The target is a colicin D immunity protein domain-containing protein from Nonomuraea.

Target sequence: MSTDWARVADMLDTVANLLDGGPGLSPDGAVRIALAGHPNAQIPDDYSEVSRFYDEVTMALVCDHADLYLGRESDPLPADEINAEEGARAARAAAVRLRSYLH

Starting binder sequence: MSESQKEEIEEAIEYFKDIIEHMNEALEFFRDLYGDSENAEAVEKAIDKAEKMNELKLRRIAKNISKDLDSEELYEELEELIE

Predicted complex (target, then binder):
Amino acid sequence: MSTDWARVADMLDTVANLLDGGPGLSPDGAVRIALAGHPNAQIPDDYSEVSRFYDEVTMALVCDHADLYLGRESDPLPADEINAEEGARAARAAAVRLRSYLH
Amino acid sequence: MSESQKEEIEEAIEYFKDIIEHMNEALEFFRDLYGDSENAEAVEKAIDKAEKMNELKLRRIAKNISKDLDSEELYEELEELIE
């Protein structure tokens, strides 16, 4: 099994677009909508394709948010604590980073 | 135990090892992806947290596999592979 990082980048753009449309929507909620159609969708805690994509998309967003907005010694925020504006920008930055790295 | 059951257990162990390998490959990909980030300490904390969450997920997956195959011995064997 292997990760489709190009598909992760595409999903990060989808997440960013969802966040632009919903300033009260958290990045965690947006990822759940993108994968399962609902902001409160249960993501199985197994190693299915859906669970892997949830983890990978969320991780990329959280990492780019930390890189863009947090100081050197700050703790990272989980995706349900990041606001929609910063989340959208982080998701797009992550997508650009992924595509640049793959090429 | 039957040959069929033995084969299922061996396949489950290989499947679990494949999950561990994939998790580690993904974490290494993230470490490489952010290797020159400006706020590397905050990014590394996020990656380290994901590594700890992976251990919890692996324990739950091992429990589910051993429950599906009705084998407490399998759970102990799978748990030894974590780390």

Every structure here was computed, and every verdict on binding is a prediction drawn from a modeled interface, not a measurement.

The first variant changed the binder's aspartate 32 to phenylalanine and valine 43 to tyrosine. Asp32, in helix 1, had grazed the target's Tyr101, while Val43, in helix 2, had rested against its Cys63 and Asp67. With these changes, the binder was predicted to bind far less readily. Phe32 leaned on Tyr101, but Tyr43 kept only Cys63, and the binder's Leu33 and Asn39 each lost some packing. A large ring may have fitted poorly in valine's place.

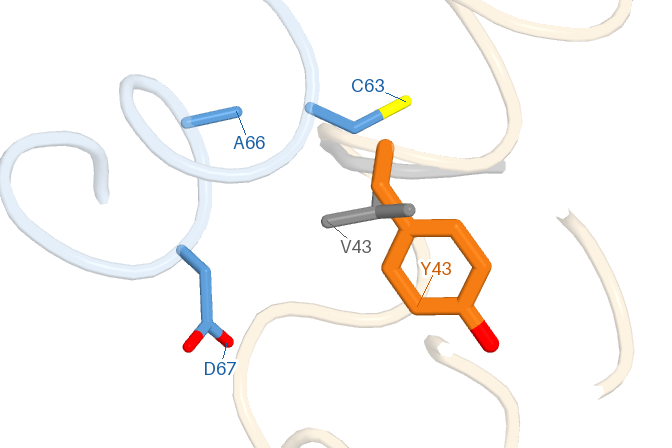
Valine 43 to tyrosine near the target's Cys63, Ala66 and Asp67, with the old side chain gray, the new one orange and target residues blue. Here and below, any dashes link polar atoms that lie close in one sampled model; a bond that most other predictions lack is treated as absent in the text.

Next came phenylalanine 29 to leucine and alanine 42 to glutamate. Phe29, in helix 1, had nestled among the target's Trp5, Leu98 and Tyr101, and Ala42, in helix 2, had skimmed its Ala66 and the following loop. The pair severely compromised predicted affinity. No reliable binding position emerged, so a lost aromatic ring and an added charge in tight quarters both remained possible causes.

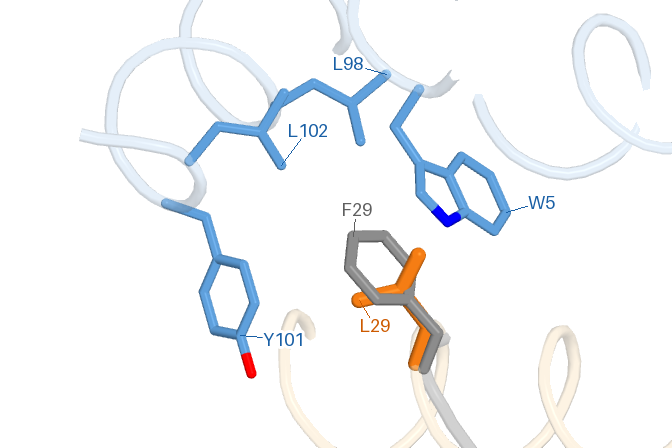
Phenylalanine 29 to leucine, overlaid on the parent's pose, with the target's Trp5, Leu98, Tyr101 and Leu102.

Leucine 33 to valine was paired with alanine 46 to tryptophan. Leu33, in helix 1, had touched the target's Arg97, Leu98 and Tyr101, and Ala46, in helix 2, its Pro76. Swapped into the parent, the changes greatly impaired modeled binding. The shorter Val33 no longer reached Leu98, while Trp46 spread across the target's Met59, Val62 and Pro76 through Pro78. Extra contacts need not mean a better fit, and the bulky ring may have crowded the site.

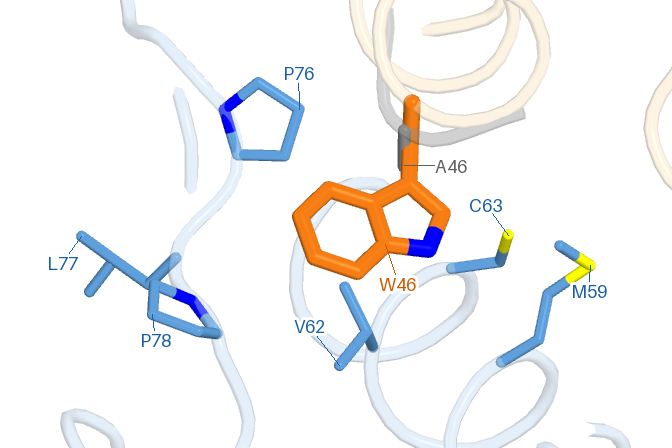
Alanine 46 to tryptophan, with the target's Met59, Val62, Pro76, Leu77 and Pro78.

Another variant took aspartate 32 to proline and lysine 57 to arginine. Asp32 had lain just within reach of the target's Tyr101. Lys57, in helix 2, had touched its Asp45, hydrogen-bonded to Ser51 and formed a salt bridge with Asp55. This binder was expected to bind much less readily, and its placement was uncertain. Arginine preserved the charge, so suspicion fell more on proline, which lacks the backbone amide hydrogen that a helix uses.

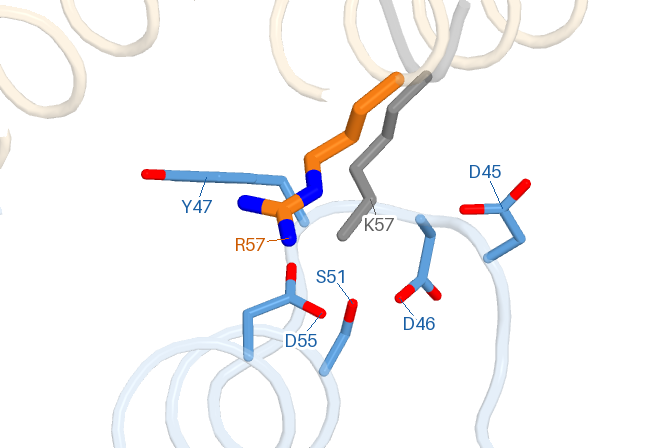
Lysine 57 to arginine, overlaid on the parent's pose, with the target's Asp45, Ser51 and Asp55.

Two changes in the binder's helices followed, glutamate 3 to leucine and isoleucine 47 to leucine. Glu3 had made no lasting contact, and Ile47 had lain against the target's Met59. Predicted affinity fell sharply. Neither leucine held a steady contact, the binder's Leu33 left target Leu98, and its Tyr34 lost a hydrogen bond to target Ala60. These losses did not reveal why such modest changes cost so much.

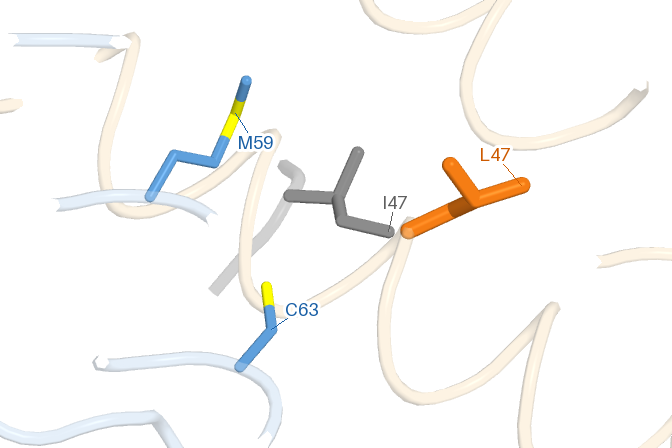
Isoleucine 47 to leucine, with the target's Met59 and Cys63.

Tyrosine 34 to methionine came with lysine 45 to serine. Tyr34, ending helix 1, had hydrogen-bonded to the target's Asp64 and Ala60 backbone while touching Cys63, Asp64 and Arg97. Lys45, in helix 2, had bound the target's Glu73 backbone, paired with Asp75 and touched Pro76. The swap badly impaired predicted binding. Both replacements kept the packing but none of the polar bonds. Methionine has no hydroxyl, so the loss of tyrosine's anchoring bonds was a plausible cause.

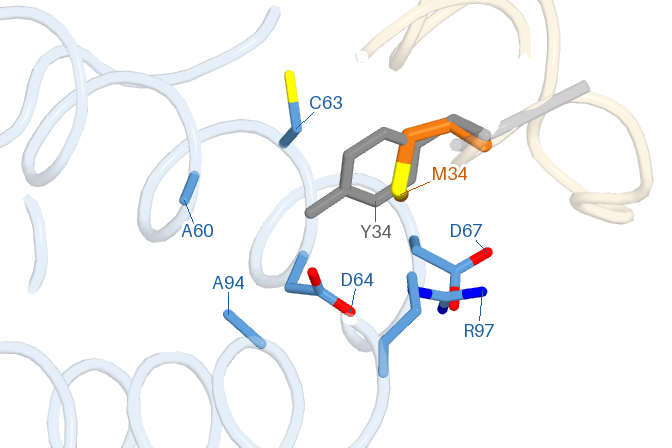
Tyrosine 34 to methionine, with the target's Ala60, Cys63, Asp64 and Arg97.

In helix 2, glutamate 41 to lysine was combined with alanine 46 to glutamine. The old residues had rested on the target's Arg72 and Pro76, respectively. The binder now bound far less readily in the model. Lys41 only brushed target Glu73, and Gln46 pushed toward Met59, Val62 and Cys63, while the binder's Leu33, Tyr34 and Val43 each lost a contact. As with tryptophan, a larger residue at 46 may have nudged the helices out of place.

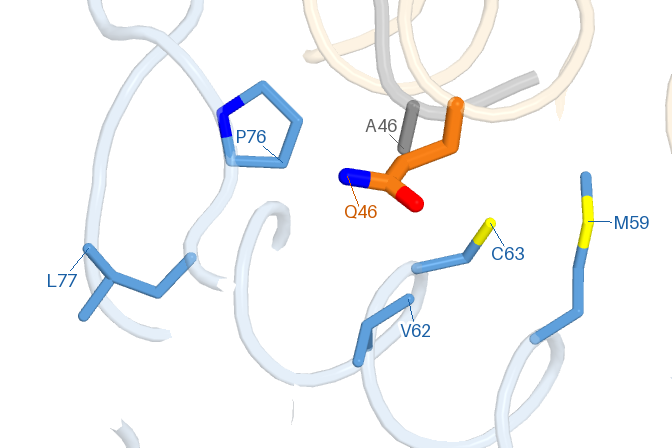
Alanine 46 to glutamine, with the target's Met59, Val62, Cys63 and Pro76.

The next variant changed leucine 33 to methionine and serine 37 to alanine. Leu33 had sat against the target's Arg97, Leu98 and Tyr101, and Ser37, in the loop between helices 1 and 2, had grazed its Asp67. Together they improved predicted affinity, and this variant became the parent. Met33 kept the packing and added a backbone hydrogen bond to Arg97, while Ala37 still just brushed Asp67. The binder's Phe29 reached target Leu102, and its Asp36 formed a salt bridge with Arg97. The end of helix 1 seemed to settle more snugly, though neither change could be credited alone.

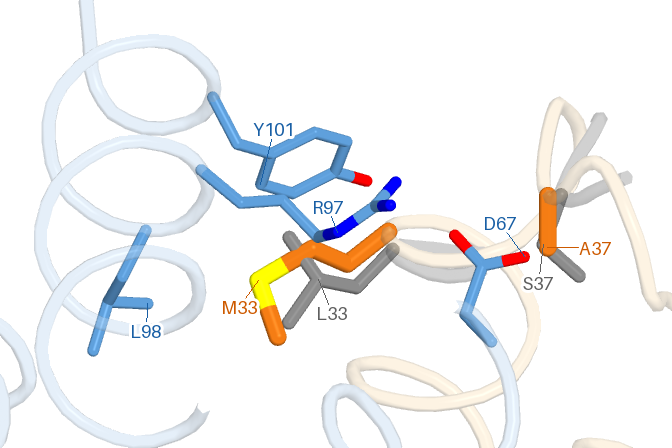
Leucine 33 to methionine and serine 37 to alanine, with the target's Asp67, Arg97, Leu98 and Tyr101.

Methionine 33 to leucine was then tried with isoleucine 47 to leucine. Met33 had held the target's Arg97, Leu98 and Tyr101, and Ile47 its Met59. The swap barely altered predicted binding, and the parent stayed. Leu33 kept all of methionine's contacts, including the backbone bond, and Leu47 touched target Met59 and Cys63. Methionine thus appeared dispensable, and leucine at 47 was tolerable in this setting.

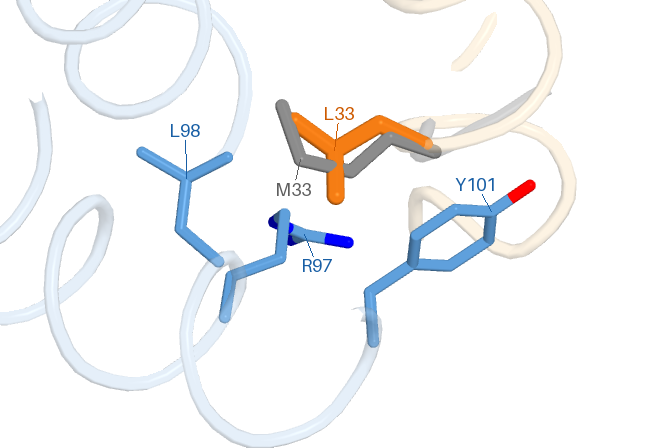
Methionine 33 to leucine, with the target's Arg97, Leu98 and Tyr101.

Phenylalanine 29 to isoleucine was joined by alanine 37 to asparagine. Phe29 had lain among the target's Trp5, Leu98, Tyr101 and Leu102, whereas Ala37 had hardly met its Asp67. The binder was predicted to bind much less readily and found no dependable position. Both aliphatic replacements of Phe29 had now gone this way, suggesting that the patch favored a broad ring, although each came with a second change.

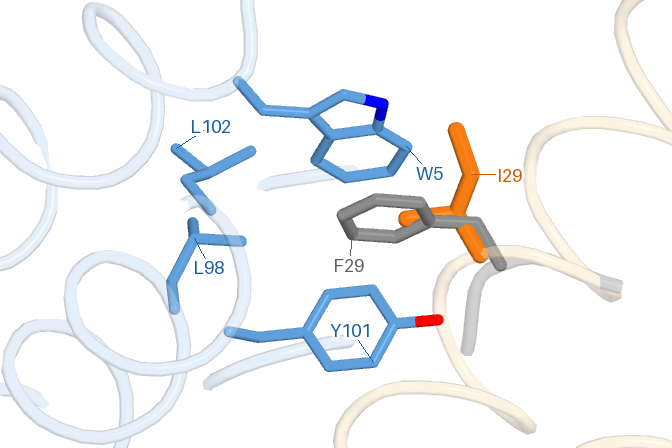
Phenylalanine 29 to isoleucine, overlaid on the parent's pose, with the target's Trp5, Leu98, Tyr101 and Leu102.

Then came alanine 37 to arginine and, in helix 2, lysine 49 to tryptophan. The old residues had only skimmed the target's Asp67 and Pro76, respectively. Computed affinity declined. Trp49 reached target Pro78, and Arg37 paired with Asp67 but came near the like-charged Arg97. The binder's Asp36 lost its salt bridge, and its Glu38 and Asn39 lost backbone bonds to Asp67. One new ion pair seemed to have displaced a more useful network.

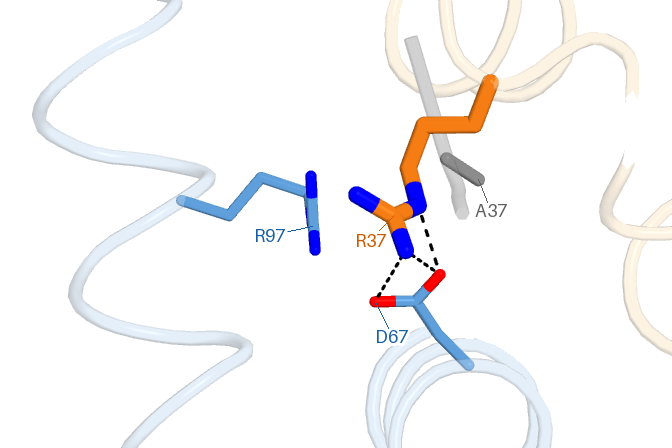
Alanine 37 to arginine, with the target's Asp67 and Arg97.

Phenylalanine 30 to leucine accompanied isoleucine 61 to histidine. Phe30, in helix 1, had touched the target's Trp5, Glu56, Met59 and Ala60, and Ile61, in helix 2, had brushed its Asp45 and Tyr47. Modeled binding was essentially unaltered, so the parent was kept. Leu30 retained Trp5 and Met59, and His61 lay against target Asp46 and Tyr47, while the binder's His22 let go of Tyr47. Gains and losses may have balanced.

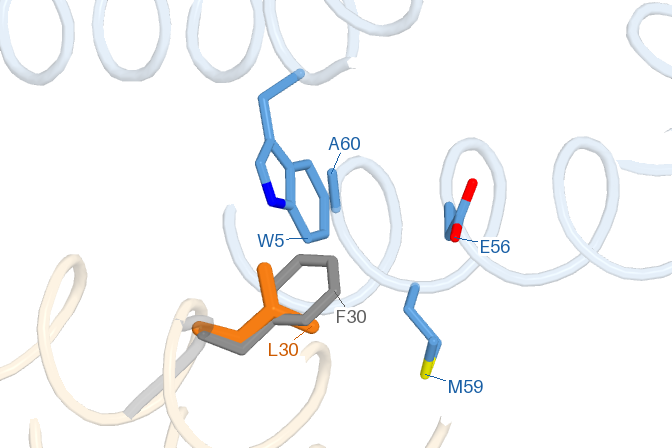
Phenylalanine 30 to leucine, with the target's Trp5, Glu56, Met59 and Ala60.

Methionine 33 to phenylalanine went in with lysine 49 to tyrosine. Met33 had touched the target's Arg97, Leu98 and Tyr101, and Lys49 had grazed its Pro76. This binder was expected to bind far less readily. Tyr49 found no stable partner. Phe33 kept the packing but lost the backbone bond to Arg97, and the binder's Phe29 slipped off target Leu102. A rigid ring may have prevented the close seating that methionine and leucine allowed.

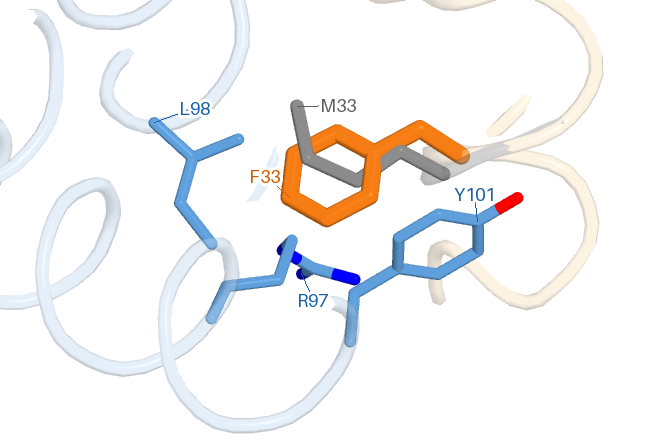
Methionine 33 to phenylalanine, with the target's Arg97, Leu98 and Tyr101.

Glutamate 38 to isoleucine was tested with alanine 50 to aspartate. Glu38, in the loop, had bonded through its backbone to the target's Asp67, and Ala50, in helix 2, had touched its Met59. Predicted affinity was heavily compromised, and no trustworthy complex formed. Burying a charge against methionine would be costly, and a branched side chain might have strained the loop.

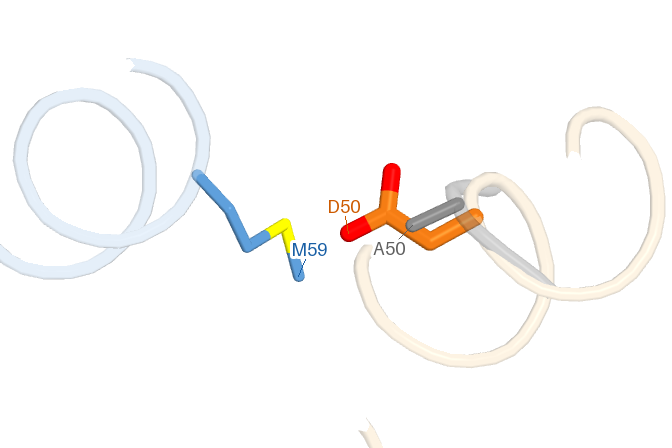
Alanine 50 to aspartate, overlaid on the parent's pose, with the target's Met59.

A further variant changed glutamate 38 to phenylalanine and arginine 60 to glutamate. Glu38 had supplied its backbone bond to the target's Asp67, and Arg60, in helix 2, a salt bridge to its Asp45. The changes strongly impaired computed binding and left the binder's position unresolved. Charge reversal beside Asp45 would be expected to repel, though a second hydrophobic residue at 38 was also suspect.

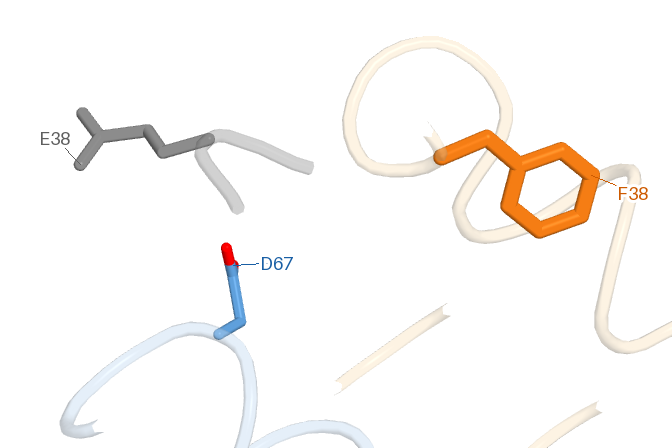
Glutamate 38 to phenylalanine, overlaid on the parent's pose, with the target's Asp67.

Histidine 22 to threonine was paired with asparagine 39 to tyrosine. His22, in helix 1, had touched the target's Met1, Ser2, Tyr47 and Arg52 and hydrogen-bonded to Thr3 and Tyr47. Asn39, in the loop, had bonded to its Asp67 and Leu70. The model had this binder binding much less readily. Thr22 reached only Met1 and Tyr47, Tyr39 scarcely met Asp67, and the binder's Asp36 and Glu38 lost their bonds. Two polar anchors had apparently loosened at once.

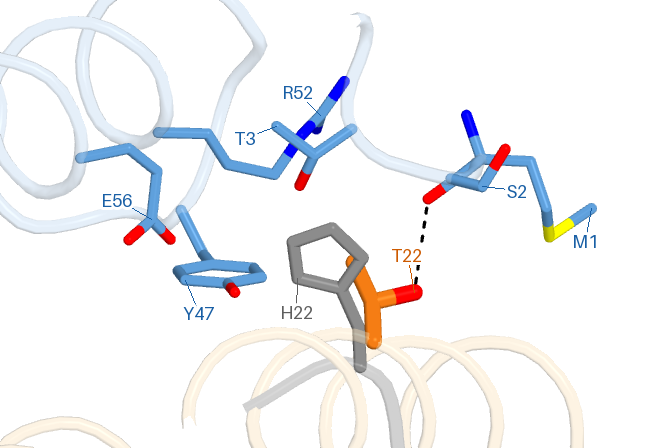
Histidine 22 to threonine, with the target's Met1, Ser2, Thr3, Tyr47 and Arg52.

Alanine 26 to arginine came with lysine 57 to glutamine. Ala26, in helix 1, had only brushed the target's Trp5, and Lys57 had paired with its Asp55. Predicted affinity improved, and this variant became the parent. Arg26 stretched along target Trp5 and Tyr47 to a salt bridge with Glu56, while Gln57 traded the Asp55 bridge for a hydrogen bond to Asp45. Arginine plausibly filled a gap with its long stem and charged tip, but its share of the gain was not isolated.

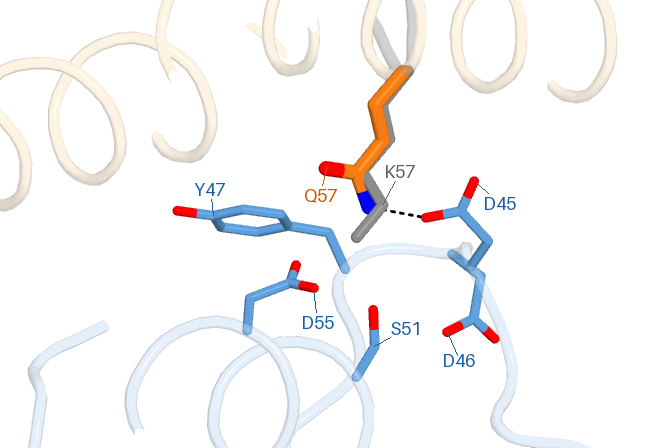
Lysine 57 to glutamine, with the target's Asp45, Ser51 and Asp55.

Lysine 45 to glycine was combined with isoleucine 47 to leucine. Lys45 had engaged the target's Glu73, Asp75 and Pro76, and Ile47 its Met59. Predicted binding hardly moved, and the parent remained. Gly45 merely grazed Pro76, and Leu47 shifted to target Cys63. The lysine's bonds therefore seemed expendable, which pointed toward Tyr34 as the costlier loss in the earlier variant that changed both.

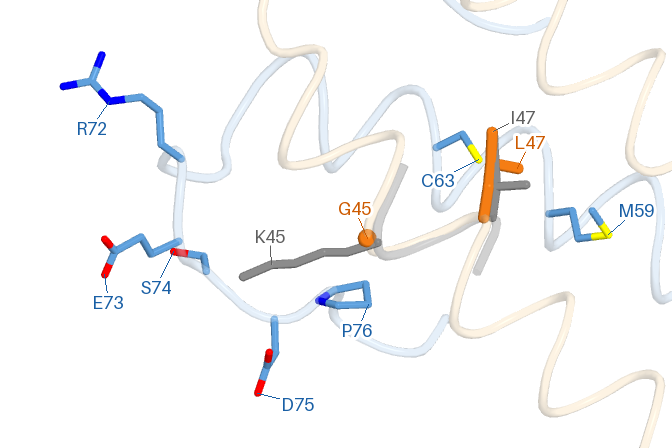
Lysine 45 to glycine and isoleucine 47 to leucine, with the target's Met59, Cys63, Glu73, Asp75 and Pro76.

Phenylalanine 30 to leucine returned, with glutamate 41 to arginine. Phe30 had touched the target's Trp5, Met59 and Ala60, and Glu41 its Arg72. The binder was predicted to bind about as before, and the parent stood. Leu30 again kept Trp5 and Met59, and Arg41 still rested on Arg72. Charge at 41 apparently mattered little, making Gln46 the likelier problem in the variant with Lys41.

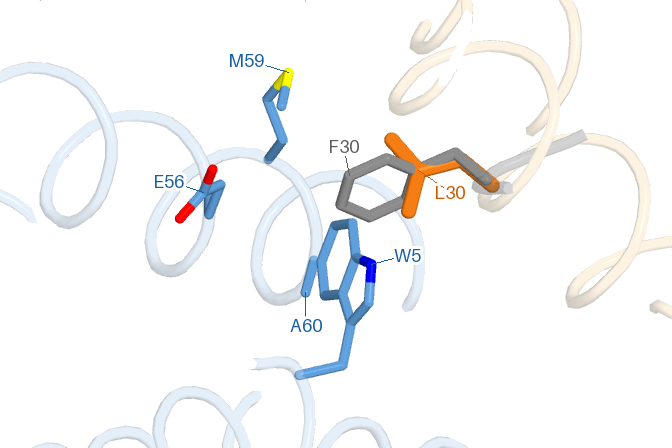
Phenylalanine 30 to leucine, with the target's Trp5, Met59 and Ala60.

The best design carried alanine 26 to arginine, leucine 33 to methionine, serine 37 to alanine and lysine 57 to glutamine. Its interface was modeled with confidence, and it was predicted to bind far better than the starting binder.

Final binder sequence: MSESQKEEIEEAIEYFKDIIEHMNERLEFFRDMYGDAENAEAVEKAIDKAEKMNELQLRRIAKNISKDLDSEELYEELEELIE

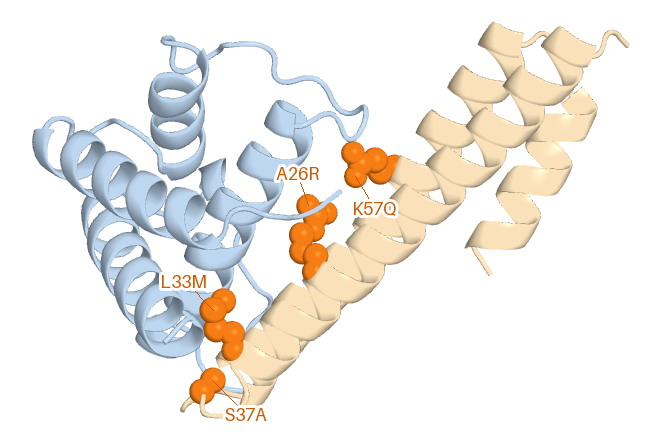
The whole final complex, with the target pale blue, the binder pale orange and the side chains that differ from the start as orange spheres.

The predictions favored a hydrophobic face on the binder's helix 1: phenylalanine at 29 against the target's Trp5, Leu98, Tyr101 and Leu102, phenylalanine or leucine at 30 against its Trp5 and Met59, and methionine or leucine at 33. Around this face they favored polar anchors, with binder His22 at target Thr3 and Tyr47, Arg26 at Glu56, Tyr34 at Ala60 and Asp64, and Asp36 at Arg97. The binder's loop did best with a small residue at 37 and with Glu38 and Asn39 holding target Asp67. Helix 2 did best with compact nonpolar residues at 43, 46 and 50, and with Gln57 and Arg60 facing target Asp45, while positions 41 and 45 were more forgiving.

Since changes always came in pairs, the cautions remained inferences. The predictions disfavored bulk at binder positions 37, 43 and 46, valine or phenylalanine at 33, hydrophobic replacements at 38 and 39, proline within helix 1, and negative charge facing the target's Met59 or Asp45.